The target was PurS, a subunit of bacterial phosphoribosylformylglycinamidine synthase, an enzyme of purine biosynthesis. Its binding site combined loops, part of a helix and residues from two strands.

Target sequence: MKAIVYVTLKTGILDPQGQAVHKTLSRLGYDEVEGVRVGKYVEIELSEADVARARERVTAMCRELIANQVIENFRVEVVTEGPGEGPGAGGEGG

The starting design was a helical minibinder of 64 residues: GYSVDEMIYFLLEKAREVVEEEDPSEKEIEDAMEEAEEISEKAKTIRQYELVSGAKTELDDLLN

This is the structural model for those sequences.
């Protein structure tokens, strides 16, 4: 099982990298861009088989280590394998 | 607050306000840059350093 974590700066503070990208896009002629925010993308491979449990555990990892709760927000997605889940999937059935 | 992360939060909040002003005063820019330099000396992580260094760059761009 894989979890994907998106980490971004809180909305009320400057994103210096985002500001630099925005200025460059304006120089290149993309004046419709009103702002840019740049974040981190983290993929976590897990041995956990239960999606709800995986989400809880990764959320805890984000609060404890992966994200800085003073400066950043985070969002967790748990990726299930393809349609109908694999043969080893638990009691939901495909 | 007193943590490095809290100091960075307030720096970035102030820097956003300065960068978004139509005509920020040189004093406002320089005050923010001085604060960024003080925080830079206390940064312990690569992420903290990157944020503070980036803020200094964007503020400095306002001065030329």
């Amino acid at each position: 099982m894989k979890a994907i974590v998106y980490v971004t700066l809180k909305t009320g503070i400057l994103d210096p990298q985002g500001q630099a990208v925005h200025k460059t896009l304006s120089r290149l002629g993309y004046d419709e861009v009103e702002g840019v925010r740049v974040g981190k993308y983290v993929e976590i491979e897990l041995s956990e088989a239960d999606v709800a449990r995986a989400r809880e555990r990764v959320t805890a990892m984000c609060r404890e280590l992966i994200a800085n709760q003073v400066i950043e927000n985070f969002r967790v997605e748990v990726v299930t394998e393809g349609p109908g889940e694999g043969p080893g999937a638990g009691g939901e059935g495909g | 607050g007193y943590s490095v992360d809290e100091m960075i939060y307030f720096l970035l909040e102030k820097a956003r306000e300065v960068v978004e002003e139509e005509d920020p005063s040189e004093k406002e820019i320089e005050d923010a840059m001085e604060e960024a330099e003080e925080i830079s000396e206390k940064a312990k992580t690569i992420r903290q350093y990157e944020l503070v260094s980036g803020a200094k760059t964007e503020l400095d761009d306002l001065l030329n």

On the target, Leu9, Ile13, Leu14, Val70 and Ile71 offered a hydrophobic surface, with polar partners at Gln19, Lys23, Asn68 and Glu72. The binder's first helix met the loops through Asp5, Ile8, Tyr9, Leu12 and Arg16, while its third helix contributed Arg47, Leu51, Glu58 and Asp61. All structures here were modelled, and every effect on binding is a prediction rather than a measurement.

## Variant 1: R16K

R16K increased the predicted affinity and was kept. In the binder's first helix, Arg16 had rested against target Gly12, Ile13 and Leu14 and hydrogen-bonded to the backbone of Thr11. Lysine preserved the packing and the positive charge but gave up that hydrogen bond, so the contacts did not explain the gain.

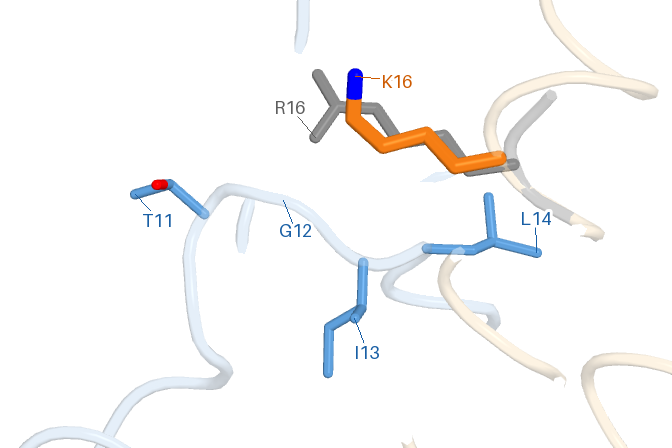
R16K beside target Thr11 to Leu14, with the old side chain in gray, the new one in orange and target residues in blue. In every panel, a dashed line is a polar contact in that particular model; a bond that most other predictions lack is treated as absent in the text.

## Variant 2: D5S/E6K/Y9L/E58L

D5S/E6K/Y9L/E58L was predicted to destabilize the complex severely relative to the best design so far. Binder Asp5 had hydrogen-bonded to target Asn68, Glu6 had grazed Val70, Tyr9 had covered Lys10, Ile13 and Ile71, and Glu58 had formed a salt bridge with Lys23. The variant could not be placed reliably. Removing three carboxylates and an aromatic ring together left no single mutation to blame.

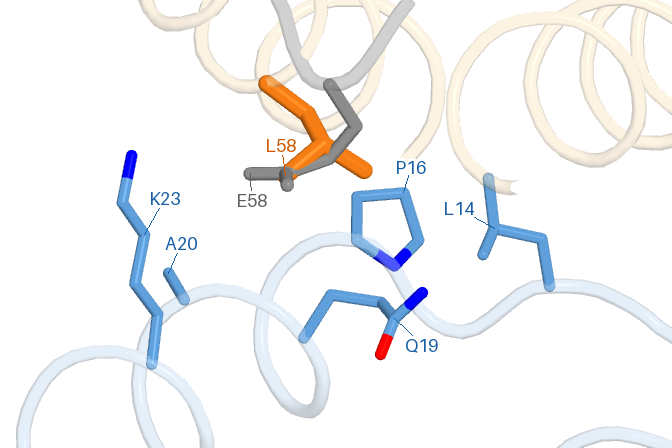
E58L near target Gln19 and Lys23.

## Variant 3: Y9R/K16R/V19E/E58Q

With Y9R/K16R/V19E/E58Q, predicted affinity decreased sharply, and no dependable binding mode emerged. Charges replaced binder Tyr9, which had touched target Ile13 and Ile71, and Val19, which had leaned on target Gln19. Burying those charges may have been costly, as may neutralizing the partner of target Lys23. K16R simply restored the starting residue.

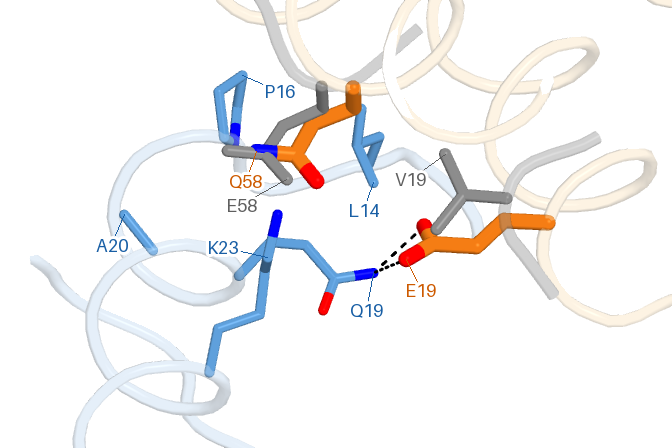
E58Q and V19E with target Leu14, Pro16, Gln19, Ala20 and Lys23.

## Variant 4: E13D/L51V

The E13D/L51V variant was expected to be a much weaker binder. Binder Glu13 had only brushed target Gly12 and Ile13, whereas Leu51 had sat against target Leu9 and Ile71. That made L51V the likelier cause, since valine is hydrophobic but has less reach, although there was no trustworthy model of the new interface to check.

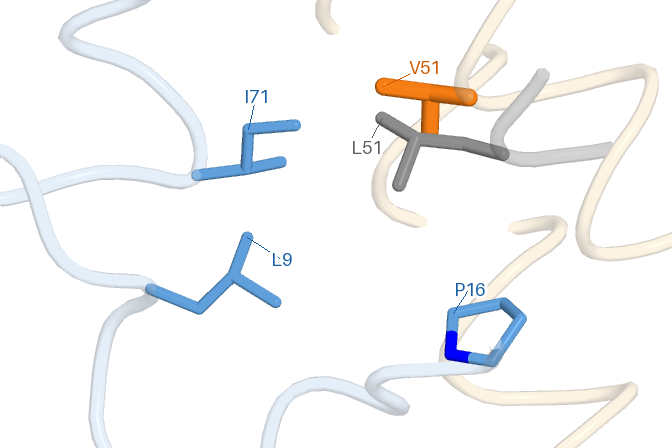
L51V facing target Leu9, Pro16 and Ile71.

## Variant 5: E26R/R47Y

E26R/R47Y was predicted to stabilize the complex, and both mutations were carried forward. Binder Arg47 had formed a salt bridge with target Glu72; Tyr47 hydrogen-bonded to the same residue and also packed against target Asn68. A ring with a hydroxyl plausibly suited this spot by offering both surface and a donor. Position 26, in the binder's second helix, made no lasting target contact, though its contribution was not tested separately.

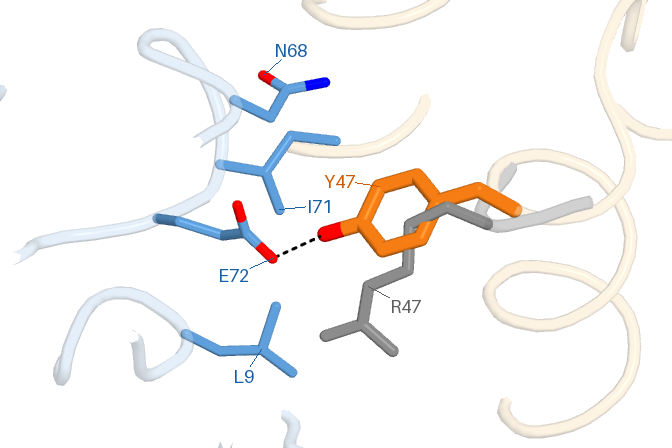
R47Y among target Leu9, Asn68, Ile71 and Glu72.

## Variant 6: L51S

L51S alone caused a large decrease in predicted affinity. Binder Leu51 had covered target Leu9 and Ile71, and with serine there the binder found no well-defined placement. A small polar side chain presumably could not fill that space or shield those hydrophobic residues from water. This strengthened the suspicion about L51V.

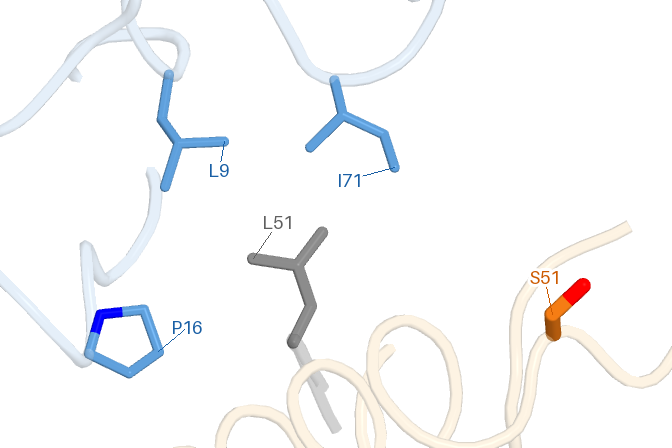
L51S, laid onto the earlier design's pose, near target Leu9, Pro16 and Ile71.

## Variant 7: E13K/E21K/E22P/S40A

E13K/E21K/E22P/S40A was expected to be a stronger binder and became the best design so far. Lys13 skimmed target Gly12 and Ile13 just as glutamate had, while loop positions 21 and 22 and second-helix position 40 had no persistent target contacts. Elsewhere, binder Glu58 traded packing against target Leu14 for Pro16, and Tyr9 lost touch with target Lys10. The contacts gave no clear explanation; altered charge or backbone preferences may have contributed.

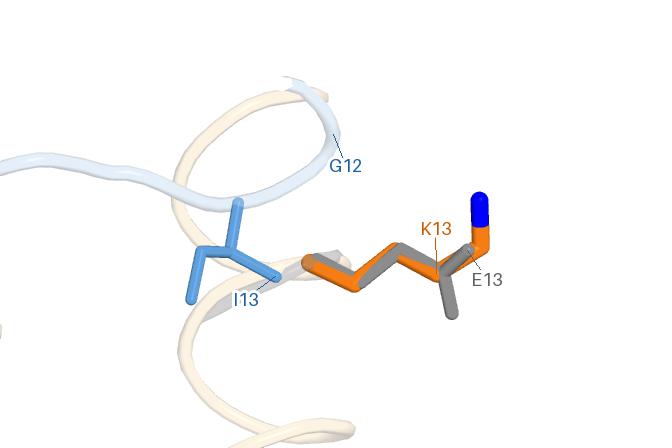
E13K next to target Gly12 and Ile13.

## Variant 8: I8W/K13F/K16Y/Y47I

Predicted affinity decreased steeply with I8W/K13F/K16Y/Y47I, and the binding mode became uncertain. Three aromatic rings entered the binder's first helix, where Ile8 had met target Ile71, Lys16 had lain along target Gly12 to Leu14, and Lys13 had grazed the same loop. Crowding was one possibility. Isoleucine at position 47 also could not supply tyrosine's hydrogen bond to target Glu72.

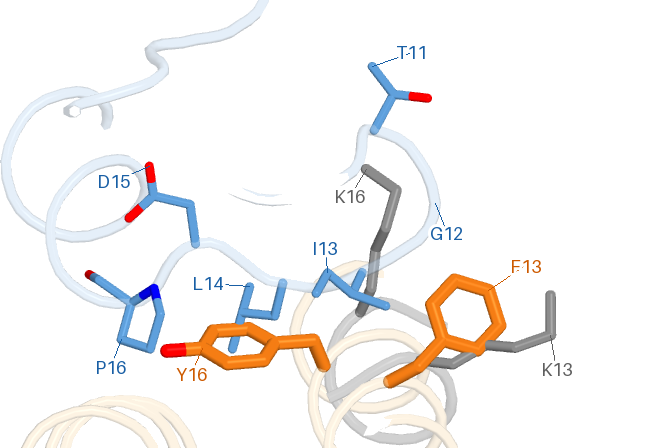
K16Y and K13F, laid onto the earlier design's pose, along target Thr11 to Pro16.

## Variant 9: Y47H/E58V

Y47H/E58V was predicted to destabilize the complex greatly. His47 retained the hydrogen bond to target Glu72 but not the packing against it. Val58 touched target Leu14 and Pro16, giving up glutamate's contacts with Gln19 and Ala20 and its salt bridge to Lys23. Binder Asp5, Ile8 and Leu51 also lost contact with target Ile71, suggesting that the disturbance spread across the interface.

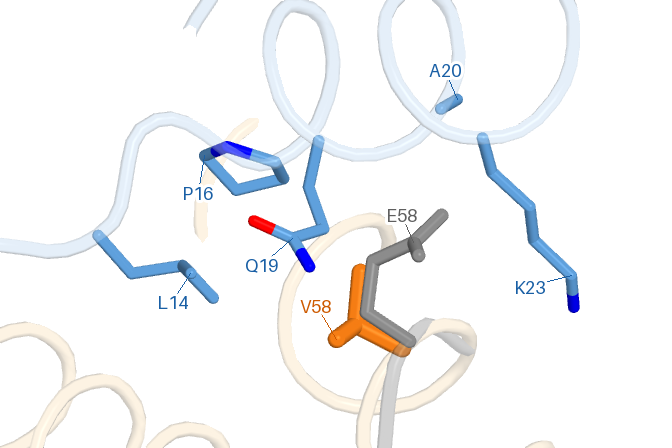
E58V with target Leu14, Pro16, Gln19, Ala20 and Lys23.

## Variant 10: D5S/L12V

D5S/L12V was expected to bind far more weakly, and its position on the target was unresolved. Binder Asp5 had hydrogen-bonded to target Asn68. Binder Leu12 had packed against target Ile13 and shared a backbone-to-backbone hydrogen bond with Leu14. Valine has the same backbone groups, but its shorter, beta-branched side chain is less comfortable in a helix and might have disturbed this close approach. D5S could equally have contributed.

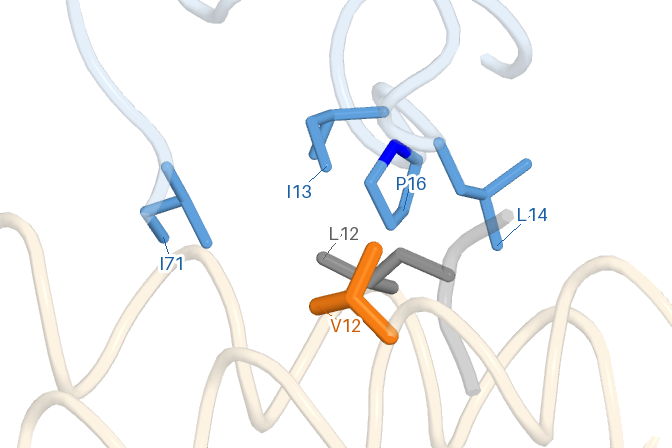
L12V beside target Ile13, Leu14, Pro16 and Ile71.

## Variant 11: I8V/I46K

I8V/I46K increased the predicted affinity, and both mutations were retained. Binder Ile8 had packed against target Ile71, which the smaller valine scarcely reached, and binder Tyr9 regained its contact with target Lys10. Third-helix position 46 had no consistent target contact before or after. Trimming position 8 may have let the helix settle, or lysine may have suited an exposed site, but neither effect was isolated.

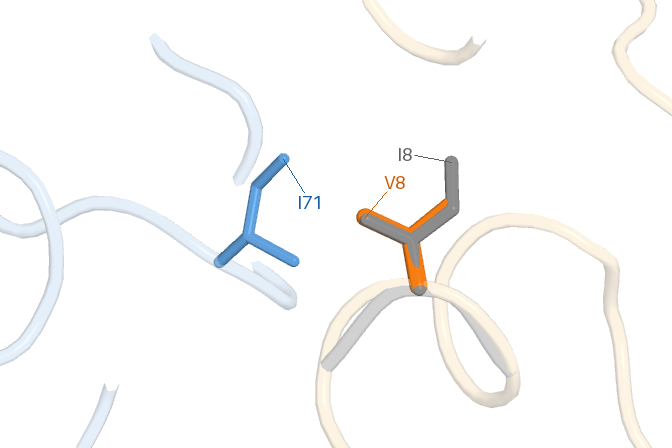
I8V opposite target Ile71.

## Variant 12: L51W/G54I

L51W/G54I was predicted to destabilize the complex substantially. Trp51 reached target Ile71 as well as Leu9, and Ile54 pressed on target Pro16, which glycine had hardly touched. In the binder's first helix, Tyr9 gained target Val70 and Leu12 gained Ile71, but Asp5 lost its hydrogen bond to Asn68, Tyr9 left Lys10 and Ala15 left Leu14. Extra bulk on the third helix seemed to have shifted how the first one sat.

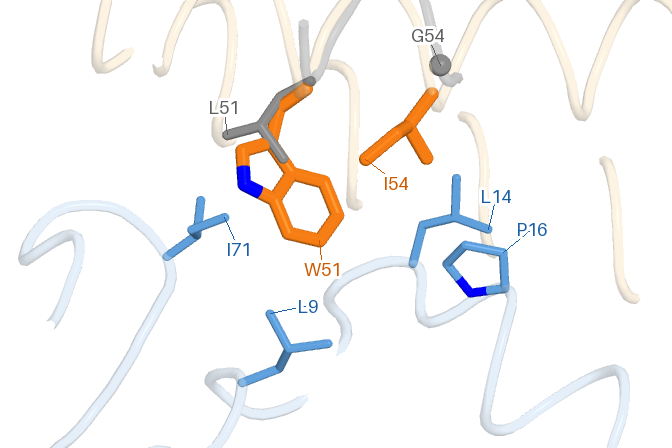
L51W and G54I, with the old binder laid onto the new pose, near target Leu9, Leu14, Pro16 and Ile71.

## Variant 13: D5V/L51E

D5V/L51E decreased the predicted affinity by a wide margin and yielded no reliable complex. Valine lacked the polar group with which binder Asp5 had bonded to target Asn68. Glutamate put a charge where binder Leu51 had met target Leu9, probably a poor match for a hydrocarbon surface.

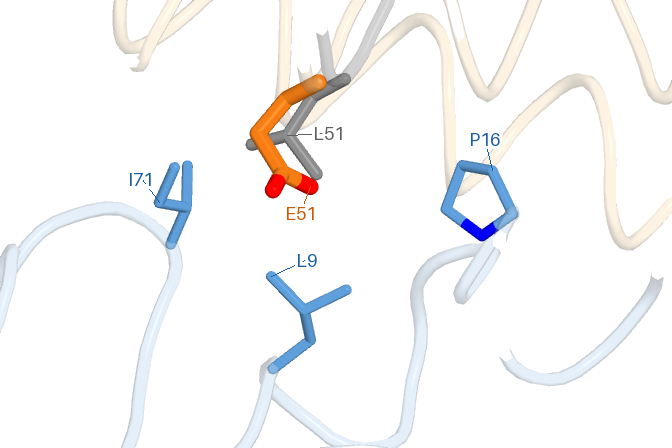
L51E, laid onto the earlier design's pose, facing target Leu9, Pro16 and Ile71.

## Variant 14: K13E/K16R

K13E/K16R left the predicted affinity essentially unchanged and was not adopted. Both mutations restored starting residues. Glu13 still only grazed target Gly12 and Ile13, and Arg16 packed along target Gly12 to Leu14 as lysine had. The earlier advantage of Lys16 may therefore have depended on the surrounding sequence, or the two reversions may have offset each other.

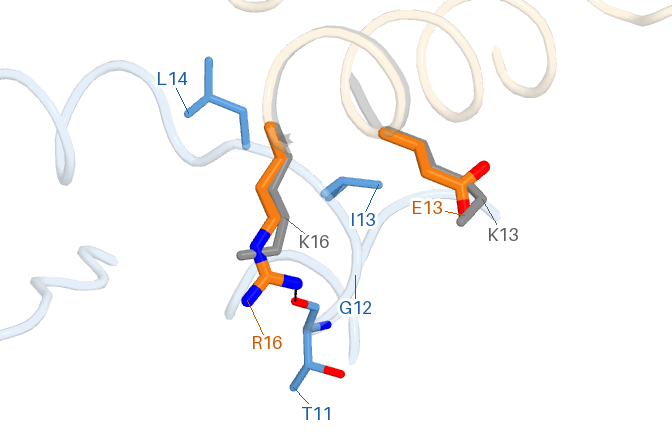
K16R and K13E alongside target Thr11 to Leu14.

## Variant 15: Y9I/L12V

A far weaker binder was expected from Y9I/L12V, which could not be positioned with any certainty. Binder Tyr9 and Leu12 had both contacted target Ile13, with the tyrosine also spanning Lys10 and Ile71. Both replacements were hydrophobic but smaller and beta-branched, suggesting that shape and reach mattered here. L12V had now appeared in two large losses, though never alone.

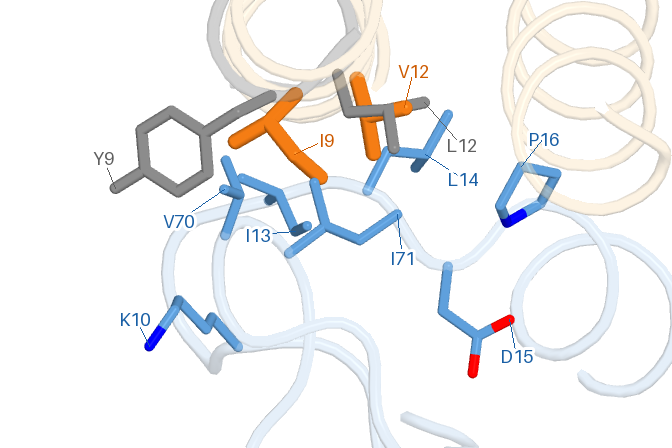
Y9I and L12V, laid onto the earlier design's pose, around target Lys10, Ile13, Leu14 and Ile71.

## Variant 16: D5P/E58Q

Predicted affinity decreased with D5P/E58Q. Pro5 packed against target Asn68 and Val70 without aspartate's hydrogen bond. Gln58 kept target Pro16 and Gln19, exchanged Ala20 for Leu14, and replaced the salt bridge to Lys23 with a hydrogen bond. The binder stayed seated, but the neutral residues apparently did not make up for the two carboxylates.

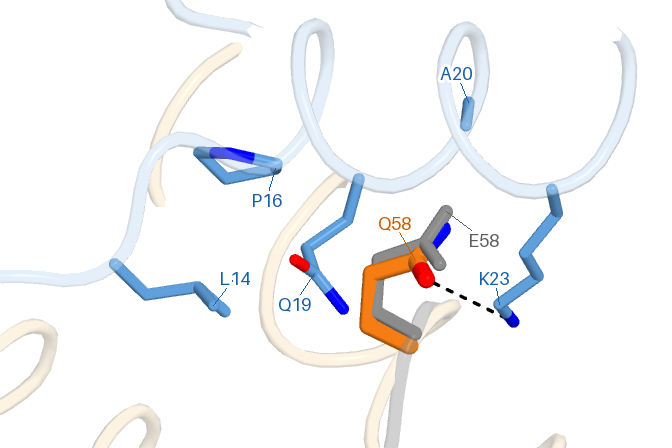
E58Q near target Leu14, Pro16, Gln19 and Lys23.

## Variant 17: Y9N/K13W

Y9N/K13W was predicted to destabilize the complex. Binder Asn9 held on to target Ile71 but lost tyrosine's contacts with Lys10 and Ile13. Trp13, for all its size, made only the same glancing contact with target Gly12 and Ile13 as lysine. The missing ring at position 9 was thus the more plausible cause.

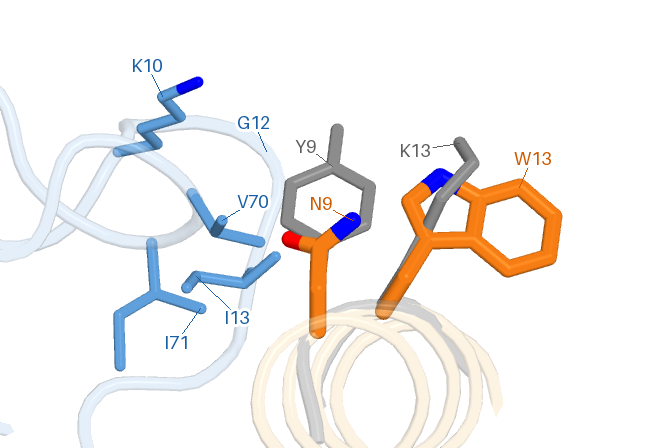
Y9N and K13W with target Lys10, Gly12, Ile13, Val70 and Ile71.

## The final design and what PurS favors

The best design overall was variant 11, which carried I8V/E13K/R16K/E21K/E22P/E26R/S40A/I46K/R47Y. It was expected to be a much stronger binder than the start, and its interface was modelled with confidence.

Final sequence: GYSVDEMVYFLLKKAKEVVEKPDPSRKEIEDAMEEAEEIAEKAKTKYQYELVSGAKTELDDLLN

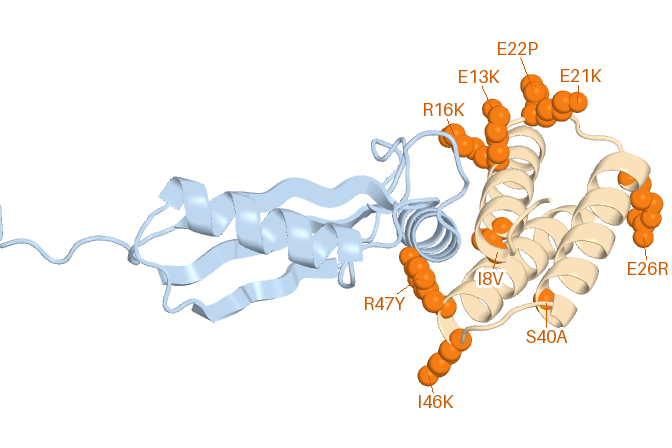
The final complex, with the target in pale blue, the binder in pale orange and side chains that differ from the start as orange spheres.

On the binder's first helix, the predictions favored a hydrogen-bond acceptor, Asp5, for target Asn68, and a broad aromatic side chain, Tyr9, across target Lys10, Ile13 and Ile71. Leu12 packed against target Ile13 while its backbone bonded to Leu14. Ala15 and Val19 added small nonpolar contacts with target Leu14 and Gln19, and position 16 accommodated either long basic residue.

On the third helix, they favored Tyr47 to pack and donate a hydrogen bond at target Glu72, Leu51 against target Leu9, and the carboxylates of Glu58 and Asp61 at target Lys23. The evidence was firmest for a medium-sized aliphatic residue at position 51, where a single mutation was enough to cause a large predicted loss; most other preferences were inferred from combined mutations or from contacts alone.

The predictions argued against polar or charged residues at binder position 51, smaller residues at 9 and 12, removing the acids at 5 and 58, and adding bulk at 51 and 54 together.